# Designing a minibinder against nitronate monooxygenase

The target is a nitronate monooxygenase from a flowering plant, and the sequence used here may represent just one domain. Its binding site comprises a helical surface, a β-strand rich in hydrophobic residues, and the adjoining loops.

Target sequence: MGWKGVLGFDYGVVQAPLGPDISGPELAAAVANAGAIGLLRLPDWPAPDHVRGLIQRTRSLTEKPFGAAIVLAFPHEENLRVVLEEKLAVLQVYWGEFPKERVDEAHRAGVKVLHQVGNLEEAAKAKEAGVDGIIVQGREAGGHVIGQV

The starting design is a minibinder of 93 residues: MTYLERVLARLEAKFGDDYEVNVVRAGEEQIVVSVKRADGSVYVFIFRYDPEEDDYLPSALSSRITEDEDGFILVELLGADEAREVLDDLVNN

In silico complex, binder last:
């Protein structure tokens, strides 16, 4: 039955490589309304009140589940806390370590975790940590092979 | 007829209820299109305006999603060229 087992989503992920002004509430909600996983690209600095505002705005635009993306290379603890407190459907993380303890914390809040990985070693670590899925770059960059590990 | 118009018409005709489209206006206009395949895989295409082509083309934000029987999710990000190839294949084959 496809990917619906994750949170009742039909399909889809919006990666946030283009920054908050592109991967903000309007796009996240549109992807969620299409039955996919809409993802808010959160700030790369501590901004918990702003994150709550982004979530509020997104909720005004969709009744469907959605999530948020956090770049681990930057200070993210306060923003992560908001994601878990708000019980978003999905947390995407990338560019850093997200160990089992962090994955367990997300799971205790009911949040599924997707880890974007760039190689087989990172994919194996993410699976070992207990993530619910991985995000890889597509064909000919080894993406399909990485995902099948 | 634009590339976008032709593709959307073909997807709607071929996939029916397994096809969805949403338009987003947040600064630039983006068009989110999803297609569910018979094998359970799902494509999400995010179209953005390409001024060189004077048309909307699928972008590198596009993806393919699969889920194994244990619920583990694989998301494969498509490059813009790959997304266009996949989309052309979906509508022509």
């Amino acid at each position: 039955m496809g990917w619906k087992g994750v949170l009742g989503f039909d399909y889809g992920v919006v990666q946030a490589p283009l920054g908050p002004d592109i991967s903000g509430p309007e796009l996240a909600a549109a992807v969620a309304n299409a039955g996919a996983i809409g993802l808010l690209r959160l700030p790369d600095w501590p901004a918990p009140d702003h994150v709550r505002g982004l979530i509020q705005r997104t909720r005004s635009l969709t009744e469907k589940p959605f999530g948020a993306a956090i770049v681990l290379a930057f200070p993210h603890e306060e923003n992560l806390r908001v994601v878990l407190e708000e019980k978003l459907a999905v947390l995407q993380v990338y560019w850093g370590e997200f160990p089992k303890e962090r994955v367990d914390e997300a799971h205790r809040a009911g949040v599924k975790v997707l880890h974007q990985v760039g190689n087989l070693e990172e994919a194996a670590k993410a699976k070992e940590a207990g993530v619910d899925g991985i995000i890889v770059q597509g064909r000919e960059a080894g993406g399909h092979v990485i995902g099948q590990v | 007829m634009t590339y976008l118009e032709r593709v959307l018409a073909r997807l709607e005709a071929k996939f029916g209820d397994d096809y969805e489209v949403n338009v987003v206006r947040a600064g630039e206009e983006q068009i989110v299109v999803s297609v569910k395949r018979a094998d359970g895989s799902v494509y999400v295409f995010i179209f953005r305006y390409d001024p060189e082509e004077d048309d909307y083309l699928p972008s590198a934000l596009s993806s393919r999603i699969t889920e194994d029987e244990d619920g583990f999710i694989l998301v494969e990000l498509l490059g813009a060229d790959e997304a266009r190839e996949v989309l052309d294949d979906l509508v022509n084959n």

All structures here are predicted, and every statement about binding comes from computation on them rather than from measurement.

At the start, the binder's sixth strand pairs with the target's strand, as binder Ile73, Val75 and Leu77 form backbone hydrogen bonds with target Asp132, Ile134, Val136 and Gly138. Binder Glu82 and Glu85 form salt bridges with target Arg139, while the binder's first strand rests against target Glu26 and Ala30. Each variant is made from the best design so far and compared with it.

## Glycine 71 to arginine

Binder Gly71, in the sixth strand, just grazes target Val6 and Asp132. With arginine here, predicted affinity falls sharply, and the replacement is dropped. The variant cannot be placed reliably on the target, so its contacts are unknown. A long, charged side chain may be hard to accommodate beside the paired strands.

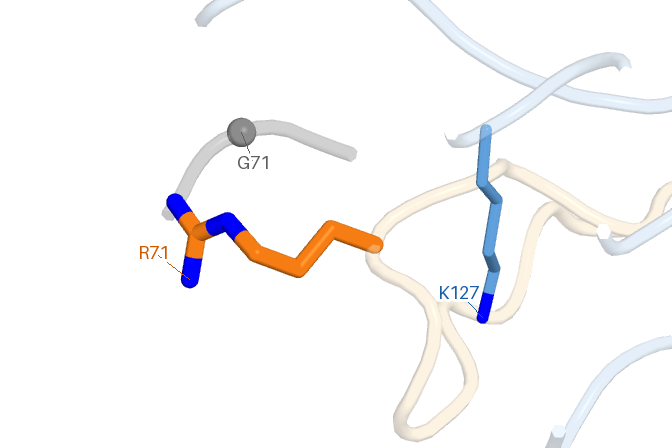
Glycine 71 to arginine, overlaid on the earlier pose near target Lys127, with the old residue gray, the new one orange and the target blue. Dashes in these pictures mark polar contacts in a single prediction; a bond that most other predictions lack is treated as absent in the text.

## Serine 34 to phenylalanine and glutamate 76 to aspartate

Binder Ser34, in the second strand, touches and hydrogen-bonds to target Tyr11, while Glu76, in the sixth, lies against target Val136. This variant is predicted to bind more weakly and is set aside.

The binder shifts, with Phe34 meeting target Ala34 and Ala36 and Asp76 bonding to the backbone of target Gly138. Binder Ile73 reaches target Leu7, but binder Ala26 leaves target Glu26. Either replacing a small hydroxyl with a bulky ring or shortening the acidic side chain could be responsible.

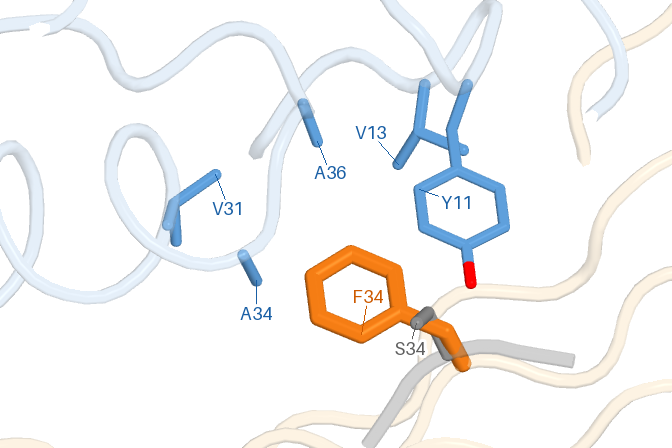
Serine 34 to phenylalanine, with target Tyr11, Ala34 and Ala36.

## Asparagine 22 to alanine

In the first strand, binder Asn22 makes only glancing contact with target Asn33 and Ala34. Predicted affinity is essentially unchanged by alanine. The binder shifts and Ala22 settles against target Ala34, apparently too small a contact to matter. Asparagine stays.

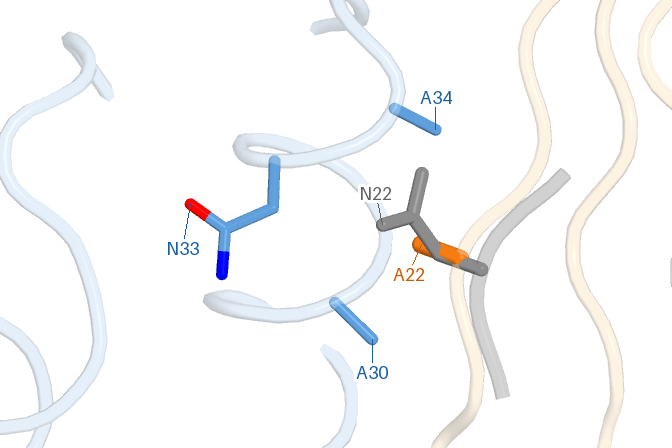
Asparagine 22 to alanine, beside target Ala30, Asn33 and Ala34.

## Leucine 77 to methionine

Binder Leu77, in the sixth strand, rests on target Ile135 and Gln137, and its backbone bonds to target Val136, Gln137 and Gly138. The methionine variant is predicted to bind about as tightly, so leucine is retained. Met77 adds contact with target Gln116 and loses the bond to Gln137. The other contacts survive, suggesting that either hydrophobic side chain supports the strand pairing.

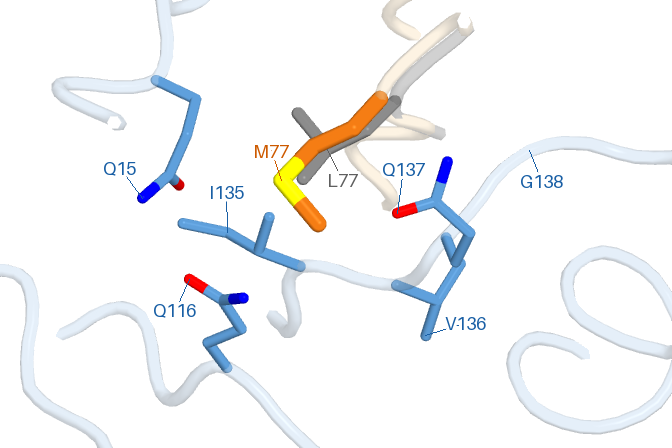
Leucine 77 to methionine, with target Gln116, Ile135 and Gln137.

## Valine 24 to serine

Binder Val24, in the first strand, sits against Ala30 of the target helix. Predicted affinity rises with serine, and this variant becomes the best design so far.

Ser24 hydrogen-bonds to the backbone of target Ala30 and fits against Ala30, Asn33 and Ala34. Binder Ala26 loses target Glu26, but binder Val32 now meets target Ala30, binder Ile46 meets target Leu27, and binder Ser34 bonds to the backbone of target Ala34. Alanines leave a helix backbone relatively accessible, so a small hydroxyl side chain probably suits this surface and lets the neighboring strands settle closer.

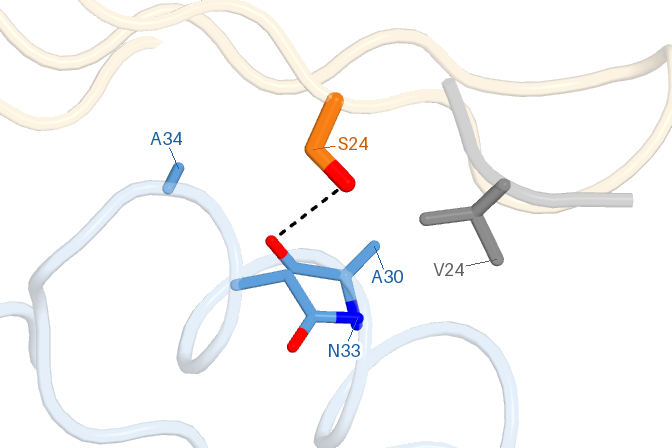
Valine 24 to serine, with the earlier binder overlaid on the new pose beside target Ala30, Asn33 and Ala34.

## Glutamate 20 to threonine and serine 41 to phenylalanine

Neither binder Glu20, in the first strand, nor Ser41, in the third, touches the target consistently. Replacing both lowers predicted affinity, and neither change is kept. The new residues also lack lasting contacts, so the interface does not explain the loss.

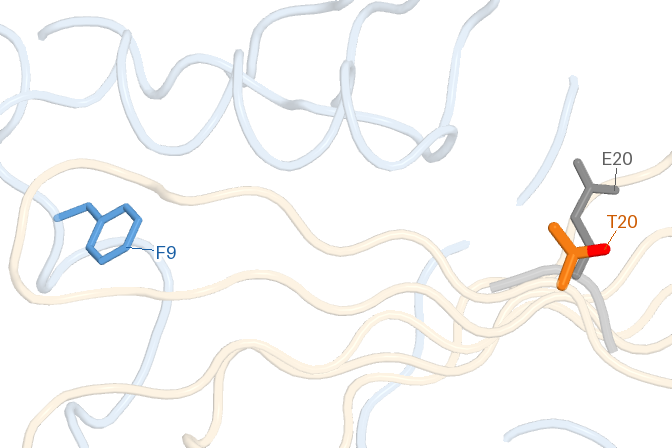
Glutamate 20 to threonine, with target Phe9.

## Glycine 27 to asparagine and glutamine 30 to leucine

Binder Gly27, in the first strand, has no regular partner on the target, while Gln30, in the second, lies against target Leu27. The double variant is predicted to bind more tightly, and both replacements are carried forward with Ser24.

Asn27 hydrogen-bonds to target Glu26, and Leu30 gives target Leu27 a fully hydrophobic partner. The salt bridge between binder Glu82 and target Arg139 also reappears. Both replacements plausibly match the local chemistry, but their contributions cannot be separated.

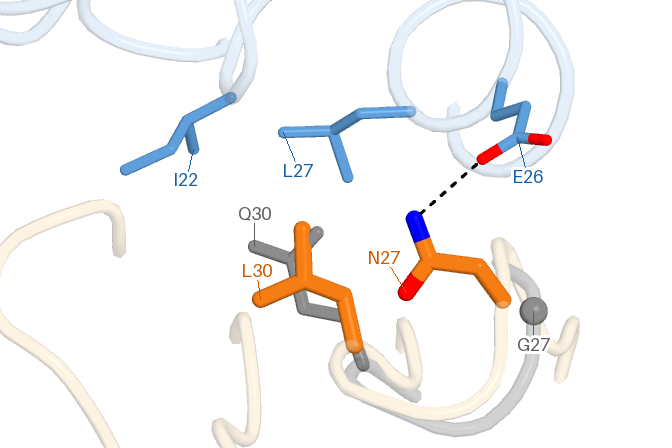
Glycine 27 to asparagine and glutamine 30 to leucine, with target Ile22, Glu26 and Leu27.

## Glutamate 29 to leucine

Binder Glu29 occupies a loop and makes no lasting contact with the target. Predicted affinity holds level with leucine, which is not adopted. Leu29 finds no partner either, so its hydrophobic surface probably goes unused.

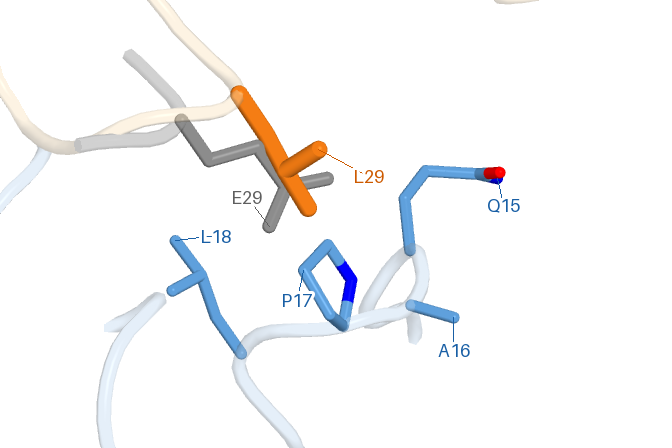
Glutamate 29 to leucine, with target Gln15 through Leu18.

## Alanine 60 to serine

Binder Ala60 is another loop residue without a consistent target contact. Serine makes no appreciable difference to predicted binding, and alanine remains. The added hydroxyl appears to have nothing on the target within reach.

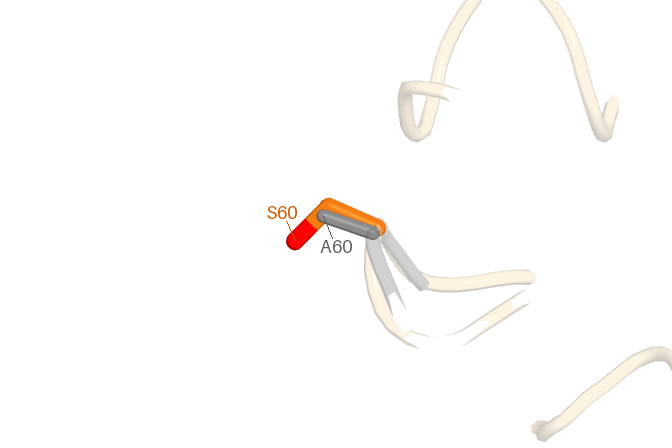
Alanine 60 to serine, with no target residue close enough to show.

## Isoleucine 46 to valine

In the third strand, binder Ile46 leans on target Leu27. Shortening it to valine leaves predicted affinity much the same, so isoleucine stays. Val46 still reaches Leu27, which suggests that the extra carbon contributes little.

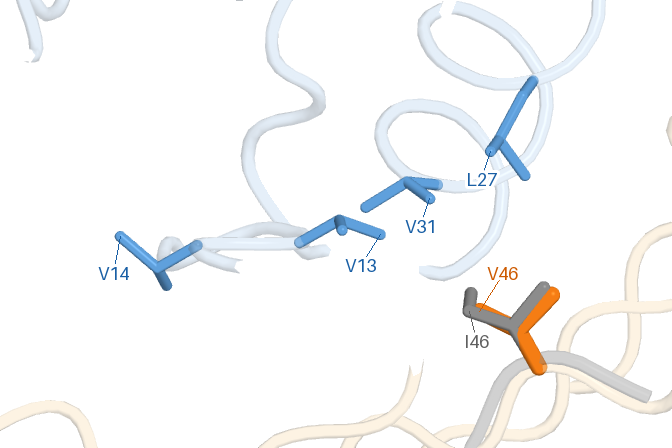
Isoleucine 46 to valine, among target Val13, Val14, Leu27 and Val31.

## Glutamate 67 to valine

Binder Glu67, in the fifth strand, brushes target Lys4. The variant is predicted to bind about equally well and is not taken forward. Val67 has no persistent contact, implying that the opposite charges were adding little attraction.

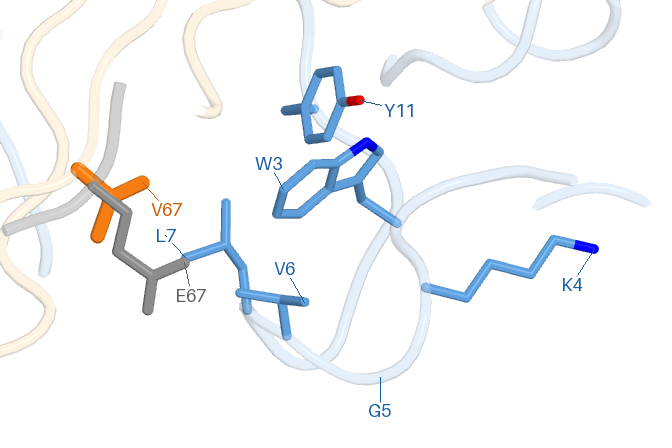
Glutamate 67 to valine, near target Trp3, Lys4 and Val6.

## Leucine 74 to arginine

Binder Leu74, in the sixth strand, covers target Ile134 and Val136. Predicted affinity scarcely moves with arginine, and leucine is kept.

In a shifted pose, Arg74 bonds to the backbone of target Gly143 and lies against Gly147. Binder Lys36 and Val42 gain contact with target Tyr11, and Val42 also reaches target Val13. These gains may offset the lost hydrophobic packing.

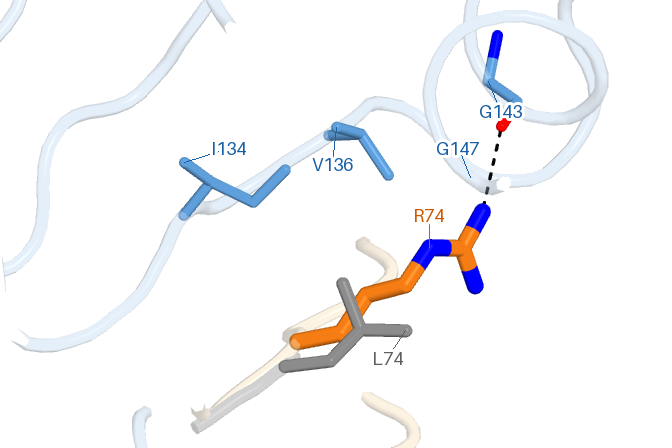
Leucine 74 to arginine, with target Ile134, Val136, Gly143 and Gly147.

## Valine 42 to phenylalanine

Binder Val42, in the third strand, contacts target Trp3. Phenylalanine gives similar predicted affinity and is not retained. The ring keeps that contact and extends to target Tyr11, Gly35 and Ala36. The contacts alone do not explain why this wider reach brings no benefit.

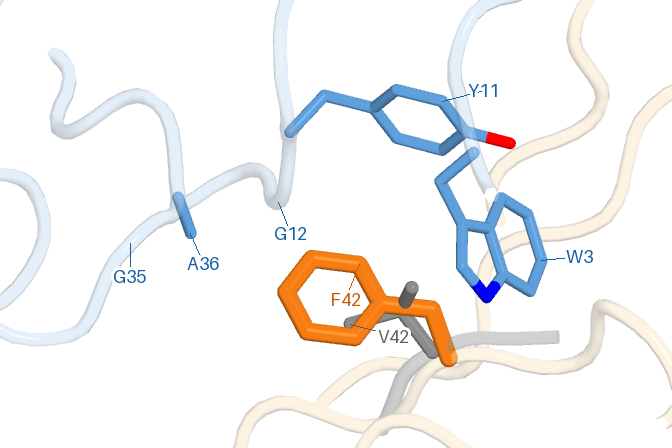
Valine 42 to phenylalanine, with target Trp3, Tyr11, Gly35 and Ala36.

## Alanine 60 to proline

This replacement returns to binder Ala60, in its loop clear of the target. Predicted binding is about the same, and alanine again stays. Pro60 only skims target Gln15, and binder Glu82 loses its salt bridge to target Arg139. Stiffening this loop seems to offer no net advantage.

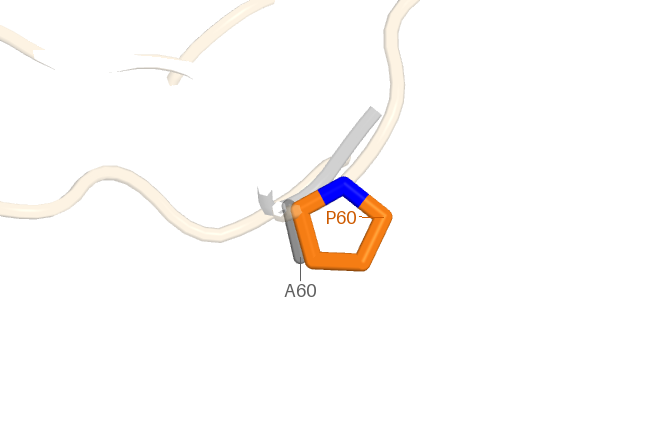
Alanine 60 to proline, with no target residue near enough to be drawn.

## Tyrosine 19 to tryptophan and isoleucine 46 to valine

Binder Tyr19, in the first strand, lacks a stable target contact, whereas Ile46 touches target Leu27. Together the replacements leave predicted affinity level, so neither is adopted.

Trp19 remains unengaged, and Val46 now hardly reaches Leu27. Binder Val44 and Ile65 pick up target Val13, and binder Leu61 meets target Leu18, while the bridge from binder Glu82 to target Arg139 disappears. Small gains and losses may cancel.

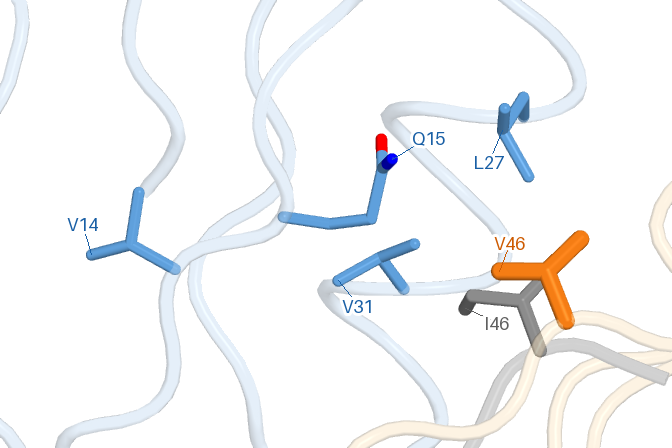
Isoleucine 46 to valine, with target Val14, Gln15, Leu27 and Val31.

## Glutamate 29 to leucine and isoleucine 46 to valine

This variant combines replacements at binder Glu29, which has no regular target partner, and Ile46, which rests on target Leu27. Predicted affinity shows no clear change, and the best design so far stands.

Leu29 grazes target Pro20, and Val46 keeps only faint contact with Leu27. Binder Glu82 and Glu85 both lose their salt bridges to target Arg139, suggesting that these bridges are not essential.

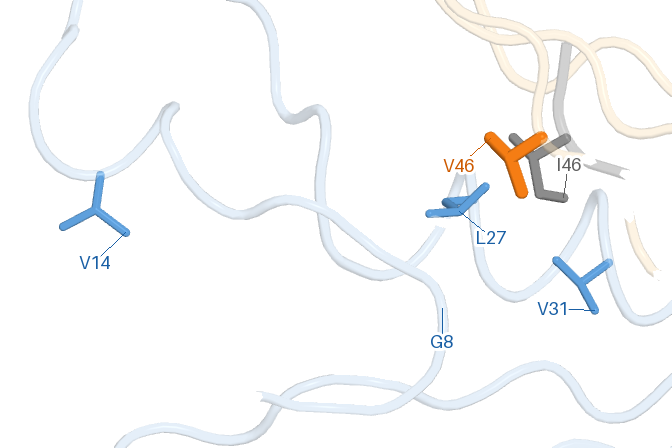
Isoleucine 46 to valine, with target Gly8, Val14, Leu27 and Val31.

## Valine 32 to lysine and glutamate 67 to isoleucine

Binder Val32, in the second strand, nestles against target Ala30, Val31 and Ala34, while binder Glu67 lightly touches target Lys4. The variant is predicted to bind far more weakly and is discarded.

Lys32 touches target Ala34 and bonds to its backbone, and Ile67 meets target Val6. The binder shifts, so that its Asn22 leaves target Ala34 and its Ser24 loses both packing and hydrogen bonding with target Ala30. A long, charged residue probably disrupts the close hydrophobic fit against the helix. The earlier tolerance of valine at position 67 also points toward Lys32, although neither replacement is tested alone.

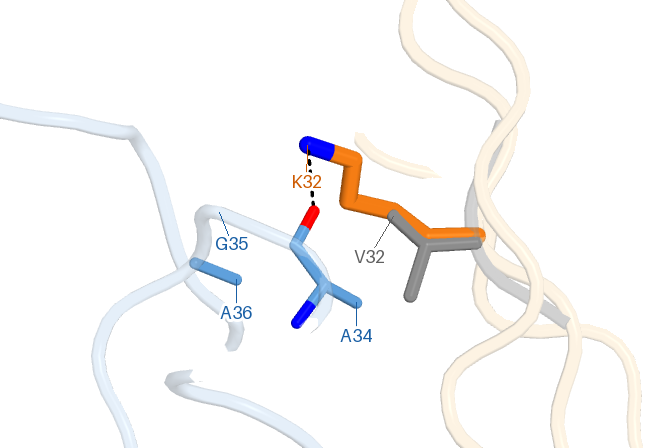
Valine 32 to lysine, with the earlier binder overlaid on the new pose near target Ala34, Gly35 and Ala36.

## The final design

The best design overall carries valine 24 to serine, glycine 27 to asparagine and glutamine 30 to leucine. It is predicted to bind far more tightly than the starting design, and its interface is modelled with confidence.

Final sequence: MTYLERVLARLEAKFGDDYEVNVSRANEELIVVSVKRADGSVYVFIFRYDPEEDDYLPSALSSRITEDEDGFILVELLGADEAREVLDDLVNN

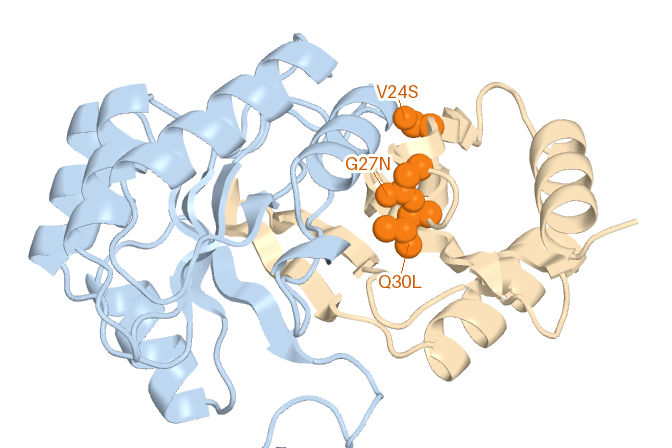
The final complex, with the target pale blue, the binder pale orange and side chains that differ from the start as orange spheres.

## What this target wants from a binder

The predictions favor a binder that engages both the target's strand and its helix. Binder Ile73, Val75 and Leu77 supply the backbone pairing, while Phe72, Leu74, Val75 and Leu77 lay hydrophobic side chains around target Ile134 to Val136. Methionine is tolerated at binder position 77, as is arginine at 74 with a shift in pose.

Against the helix, the favored binder has small hydrogen-bonding serines at positions 24 and 34, a compact hydrophobic residue at 32, and isoleucine or valine at 46. Asparagine at 27 and leucine at 30 are favored as a pair, facing target Glu26 and Leu27. Salt bridges to target Arg139 appear dispensable, and the replacements tried at binder loop positions 29 and 60, like extra bulk at 42, bring no predicted gain.

The predictions argue against arginine at binder position 71. They also disfavor lysine at 32, phenylalanine at 34, and threonine at 20 with phenylalanine at 41, though these cautions all come from double replacements.